The target was the KTSC domain-containing protein from Enterobacterales.

Target sequence: MQRKRVSSTELFSVGYDAEKSQLEVELLNGSIYLYNGVARMIYEELMASKAKYRYYASYIKNSFPYEKTQ

Starting minibinder sequence: SRAIESLGLSKADRRELRRIARELAEFRYKQRRYWDRVAEAKAAGNEEEIEAAEEALEEFEGPEFDRYYRKMRRILRKLSPENSEILLDALA

The predicted pose of the binder on its target:
């Protein structure tokens, strides 16, 4: 999955795979989390948010099954 | 702040964090002008101006975020992954 750099003070990059419904999030500290079952609408709302980390913490971080891949 | 104090950062690194926070506030103040230009262009429906305003925003933000990332990552590298996430949460 390819990730794109984002403008955020806590998130470094975000990737999305619509066919697998997978969201990949890289934090500024280098940690990478892979979230499953993430609808495209959630990804689009995250990318449109001006406060991406707050959106992530509120709606993604504790809301989907995940694994830490790095 | 109590979470941050428990991270064991040096006095110098805590001073640097306060400096970074001040610089970010100044950046956010300037950033608002670029956001306003994008919003005004969208309200007018002027597609050429939207593109120009978004490009100007990107050109302003890029170097500022790169500088911020370099300074913050220097501090984050001194912390465990767990403690570095605590710091990021505290700054959010």

Every structure and binding outcome here came from computational prediction, not from measurement.

The first candidate carried the binder mutation Y69H, which was predicted to be advantageous. On helix 3, the tyrosine had rested against target R5, F12 and L28 and hydrogen-bonded to the backbone of V6 and S8. Histidine kept only the S8 bond and the F12 and L28 contacts. Nearby, binder F65 gained contact with target T9, while binder Y68 lost its bond to the T9 backbone. The smaller ring may have fitted this spot more easily. Y69H entered the baseline.

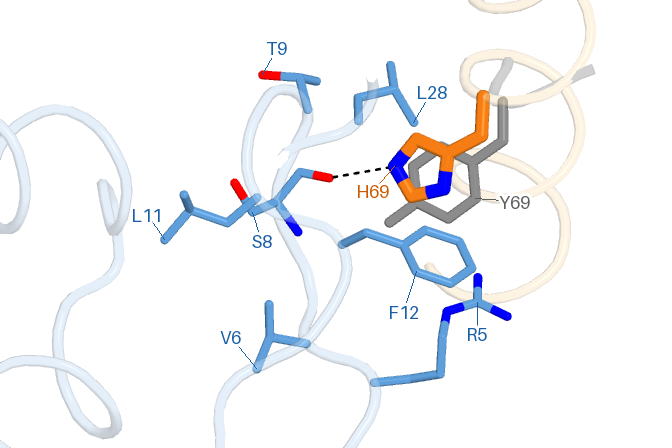
Y69H near target R5, V6, S8, F12 and L28, with the old side chain in gray, the new one in orange and target residues in blue. Each close-up shows one of several predicted models, with close polar atoms joined by dashes; the text goes by what most predictions agree on, which may be fewer bonds.

F65L and D89E, made together, were expected to help. Leucine on helix 3 stayed against target S7 and T9 but left S8. Glutamate on helix 4 still touched target Y53, without the aspartate's hydrogen bond to it or salt bridge to target K61. Binder R28 gained a salt bridge to target E10. This candidate alone could not divide the credit, and both mutations were carried forward.

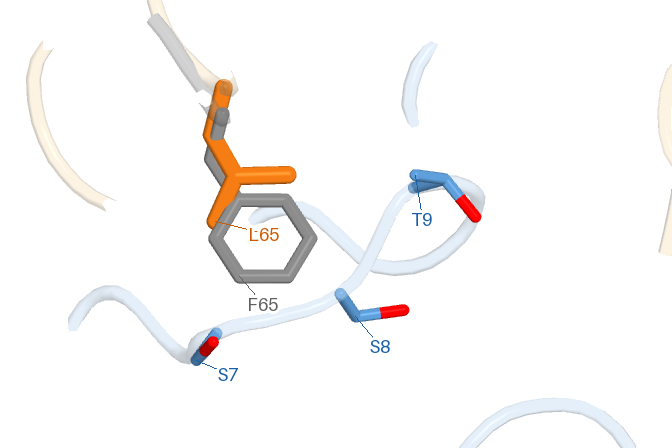
F65L beside target S7, S8 and T9.

S84T was predicted to destabilize the complex. The helix 4 serine had hydrogen-bonded to target N29, whereas threonine only leaned against it. Binder E85 also lost contact with target L27, and binder L88 with target L28 and N29, suggesting that the extra methyl group disturbed the seating of the helix. Serine was retained.

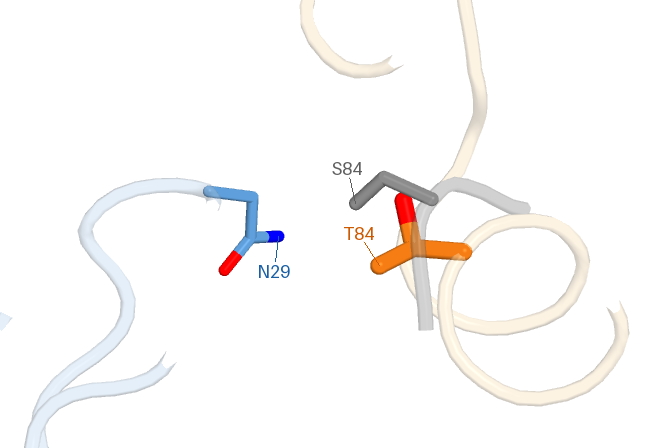
S84T beside target N29.

On helix 2, W35Q was predicted to be tolerated. Glutamine lay against target K50 as tryptophan had, so this contact did not appear to need a large aromatic ring. With no clear gain, the baseline stayed as it was.

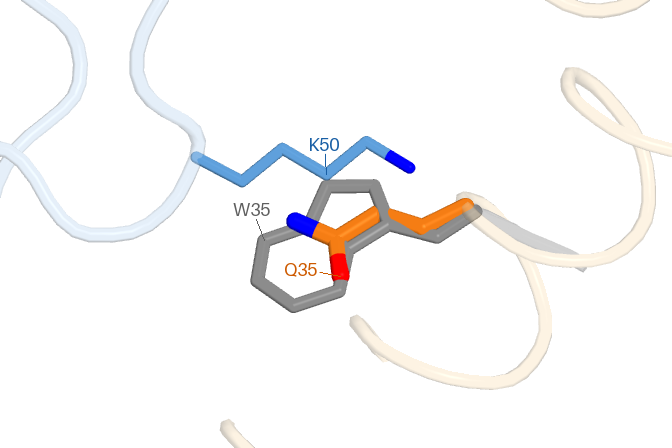
W35Q next to target K50.

The next candidate combined E85I with L91Y and was expected to hurt. On helix 4, glutamate had contacted target L27 and Y33 and hydrogen-bonded to Y33. Isoleucine, whose side chain cannot form that bond, only grazed the target. Binder position 91 hardly reached target E10 with either residue. The contacts pointed toward E85I as the cause, but it was not tested alone. Neither mutation was kept.

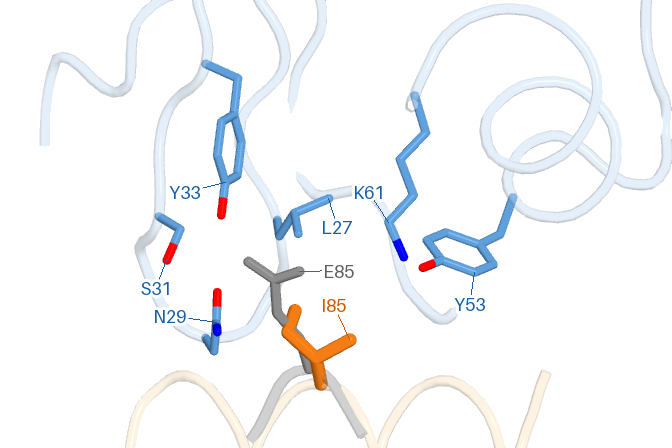
E85I among target L27, N29, Y33, Y53 and K61.

E89Q was expected to make little difference. Both side chains sat against target Y53 and no other contact changed, so the negative charge seemed dispensable here. The baseline kept glutamate.

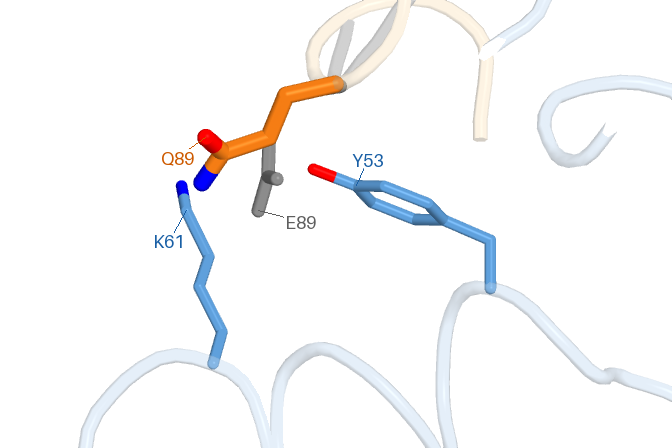
E89Q with target Y53 and K61.

For L65Y, the predicted effect was neutral. Tyrosine preserved the leucine's contacts with target S7 and T9 and also reached S8, while binder R28 lost its salt bridge to target E10. These changes may have offset each other, and leucine stayed.

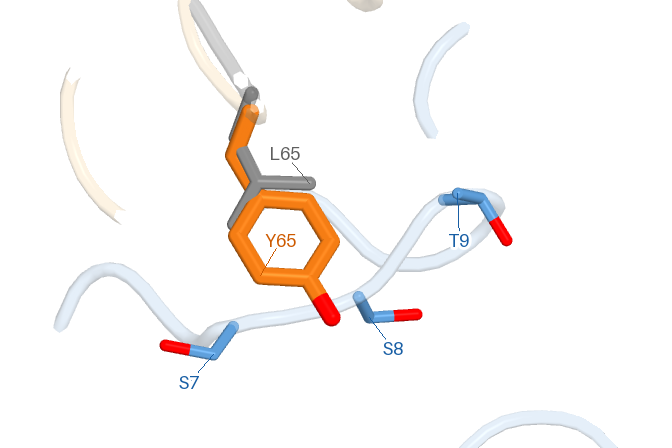
L65Y alongside target S7, S8 and T9.

Pairing W35K with H69Y was predicted to be strongly damaging. Lysine scarcely met target K50, where tryptophan had made steady contact, perhaps because the two positive charges repelled. The restored tyrosine kept the histidine's contacts and added target R5, but binder L65 lost target T9. The result agreed with the earlier preference for histidine, although each mutation's share was unknown. Both were dropped.

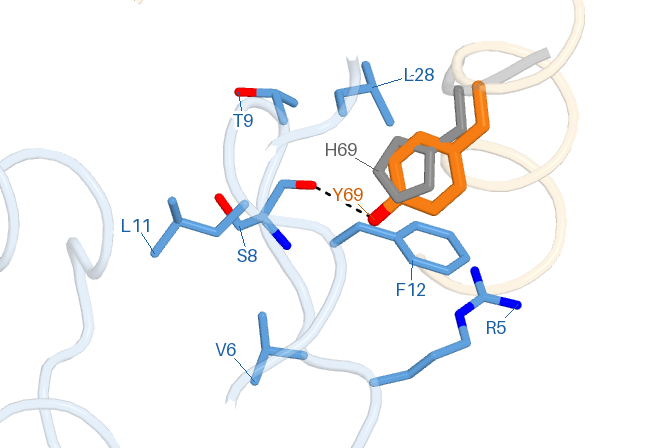
H69Y near target R5, S8, T9, F12 and L28.

S84I was expected to hurt severely. Isoleucine touched target N29 without the serine's hydrogen bond. Binder E85 lost both its contact with target L27 and its bond to target Y33, and binder L88 came away from target L28. As with threonine, a bulkier side chain seemed to unsettle its neighbors on helix 4. The baseline was unchanged.

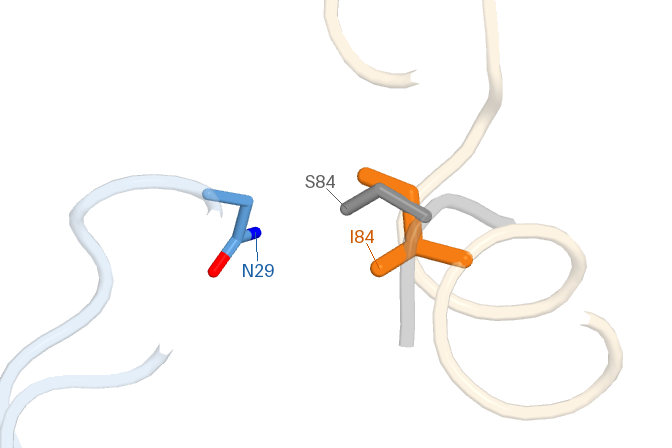
S84I next to target N29.

L76E, on helix 3, was predicted to destabilize the complex greatly. Leucine had nestled against target L28 and N29. With glutamate, the binder could not be placed reliably on the target, so its new contacts were unknown. A plausible cause was the cost of putting a charge against the nonpolar L28 side chain. The mutation was discarded.

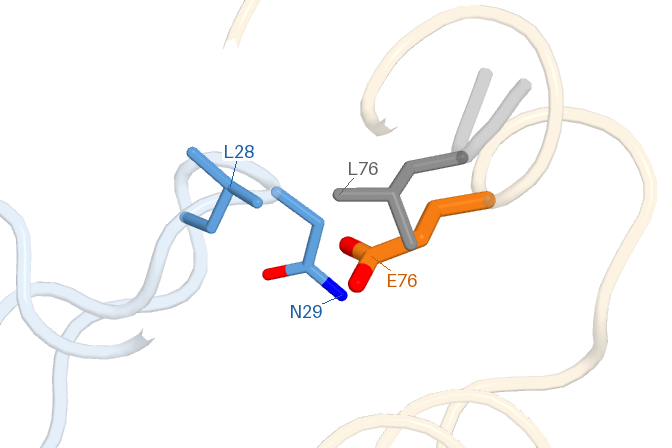
L76E with target L28 and N29.

A candidate carrying L24V was predicted to be tolerated. Valine on helix 2 still reached target T9, and binder R28 gained a hydrogen bond to the same residue. A shorter nonpolar side chain apparently served about as well, and it was not adopted.

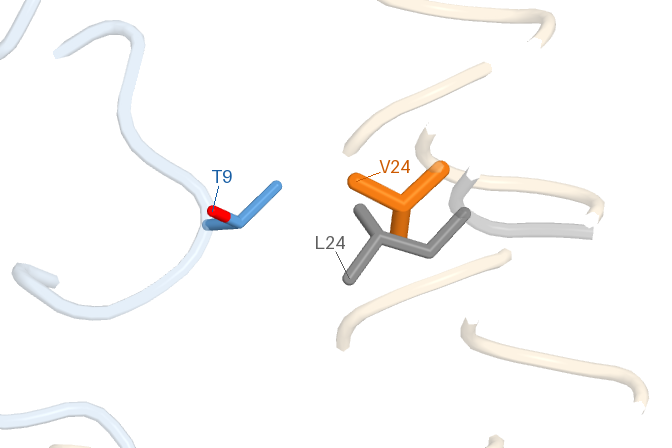
L24V beside target T9.

R73F was predicted to be highly damaging. The helix 3 arginine had stretched across target F12 and L28 and hydrogen-bonded to the L28 backbone, whereas phenylalanine merely brushed L28. Although this patch was nonpolar, it seemed to suit a long, flexible side chain ending in a hydrogen-bond donor better than a rigid ring. Arginine remained.

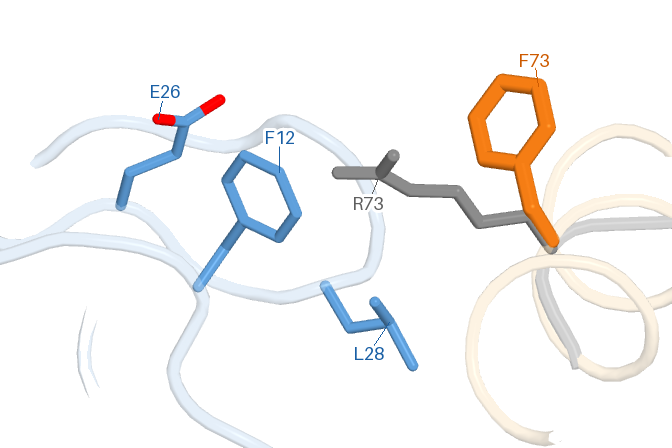
R73F near target F12, E26 and L28.

D66V was expected neither to help nor to hurt. Aspartate on helix 3 had formed a salt bridge with target R5, and valine made no lasting contact with the target. The bridge probably contributed little, as is common when water competes for both charges. The baseline kept aspartate.

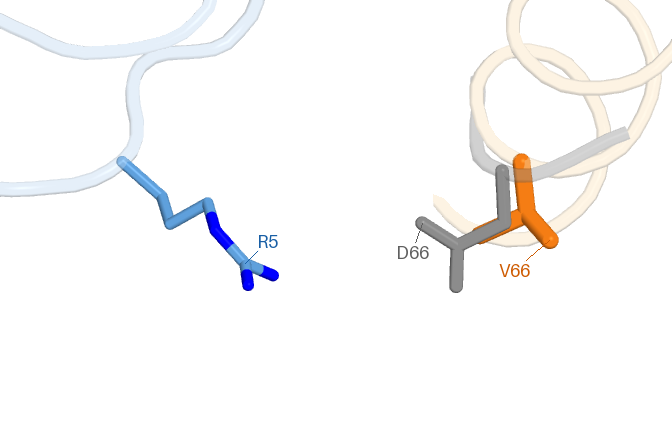
D66V with target R5.

With S84H, the complex was predicted to be destabilized. Histidine both touched and hydrogen-bonded to target N29, yet binder E85 again lost its contact with target L27 and its bond to target Y33, and binder L24 lost target T9. Bonding to N29 was therefore not enough. All three replacements were larger than serine, which suggested that space was limited. Serine stayed.

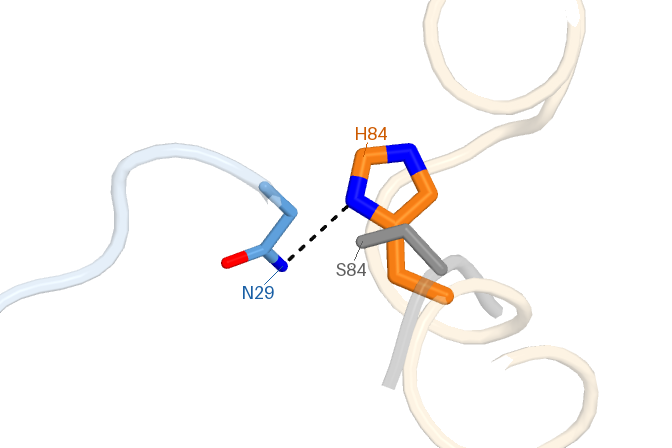
S84H alongside target N29.

The reversion L65F was expected to hurt. Phenylalanine added target S8 to the S7 and T9 contacts, but binder E61 lost its hydrogen bond to target S7, binder L24 its contact with target T9, and binder R28 its salt bridge to target E10. This isolated an advantage for leucine, which was kept. Ring size alone could not explain it, since tyrosine had been tolerated.

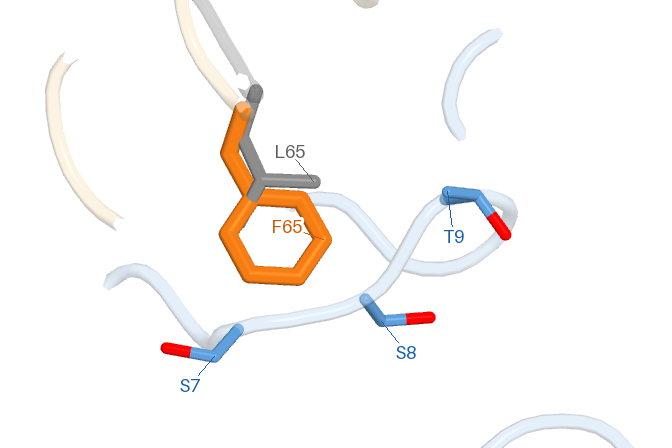
L65F next to target S7, S8 and T9.

H69Y together with M72L was predicted to be very damaging. Tyrosine regained target R5 and the bond to the V6 backbone, while binder L65 again lost target T9. Leucine at binder position 72 met target L28 just as methionine had. Earlier results made tyrosine the likelier cause despite its added contacts, though this pair did not isolate it. Neither mutation was carried forward.

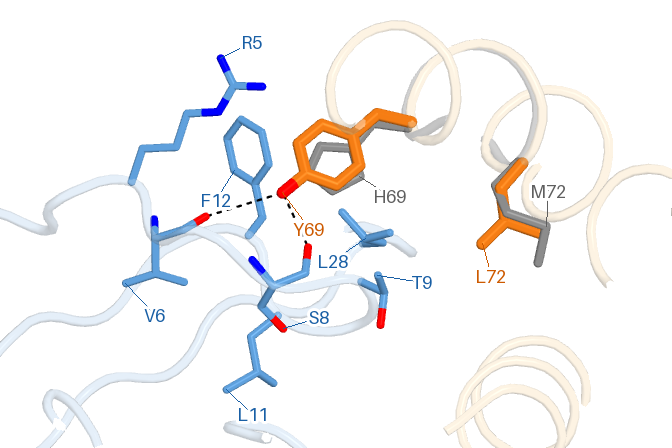
H69Y and M72L among target R5, V6, S8, T9, F12 and L28.

D66Y was predicted to be tolerated. Like valine, tyrosine gave up the salt bridge to target R5 and found no consistent contact in its place, supporting the view that this position mattered little. The baseline did not change.

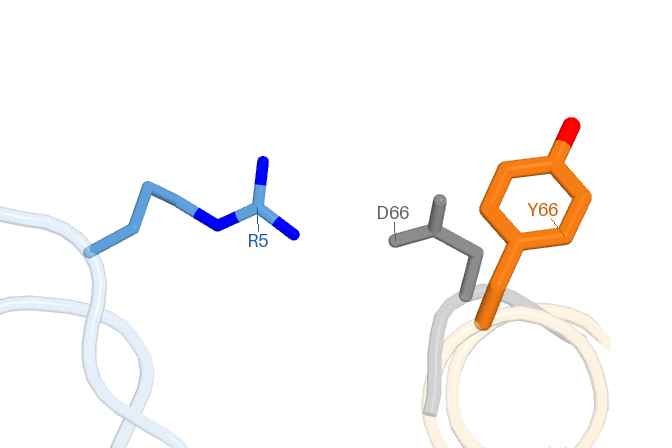
D66Y near target R5.

L24R was predicted to stabilize the complex. Leucine had simply rested against target T9. Arginine preserved that contact, hydrogen-bonded to T9 and formed a salt bridge with target E10. Along helix 2, binder R28 exchanged its own E10 bridge for a bond to the backbone of target K50, binder F27 met target T9, and binder Q31 bonded to target S7. A long, positive side chain probably suited the neighboring hydroxyl and carboxylate, and may have helped more of the helix engage. This candidate became the baseline.

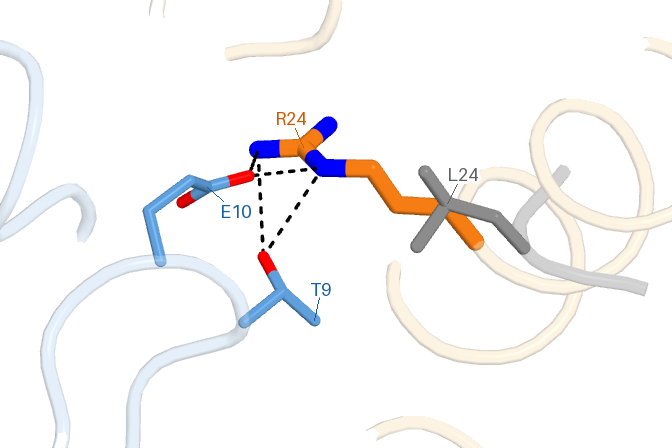
L24R beside target T9 and E10.

W35Q combined with M72L was expected to leave binding about the same. Glutamine maintained the contact with target K50 and leucine the one with target L28, although binder H69 lost touch with target F12. This made M72L a less likely cause of the earlier setback alongside H69Y. Neither mutation was adopted.

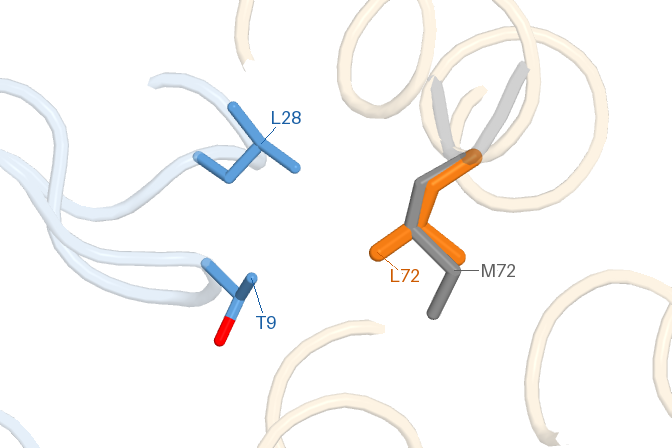
M72L with target T9 and L28.

The best design carried L24R, F65L, Y69H and D89E. It was predicted to bind far better than the starting design, and its interface was modelled with confidence.

Final sequence: SRAIESLGLSKADRRELRRIARERAEFRYKQRRYWDRVAEAKAAGNEEEIEAAEEALEEFEGPELDRYHRKMRRILRKLSPENSEILLEALA

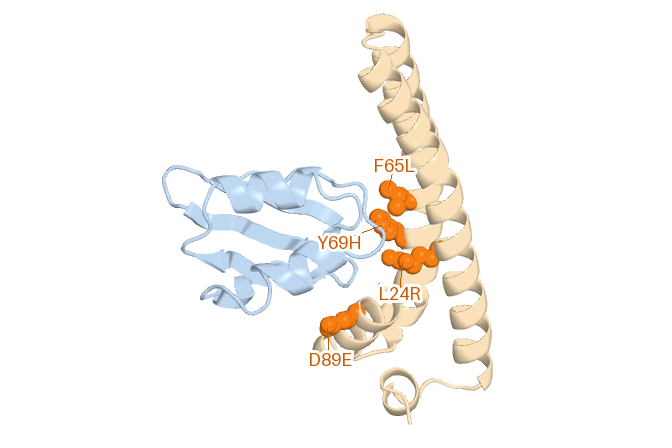
The whole final complex, with the target in pale blue, the binder in pale orange and the side chains that differ from the start as orange spheres.

The predictions favored a binder that covered target L28 and N29 closely and made polar contacts along target S7 to E10. On helix 3, this meant histidine rather than tyrosine at 69, a nonpolar leucine at 76, and arginine at 73 to span target F12 and L28 and bond to the backbone. Leucine was preferred to phenylalanine at 65, with tyrosine tolerated. On helix 2, arginine at 24 was favored, engaging both target T9 and E10. Helix 4 did best with a small serine at 84 bonded to target N29, and probably with glutamate at 85 bonded to target Y33.

Other binder positions were more permissive in the predictions: 35 and 89 accepted glutamine, 66 accepted valine or tyrosine, and 72 accepted leucine alongside W35Q. The predictions argued against larger side chains at 84, a negative charge at 76, phenylalanine at 65 or 73, and tyrosine at 69, even though it touched more of the target than histidine did.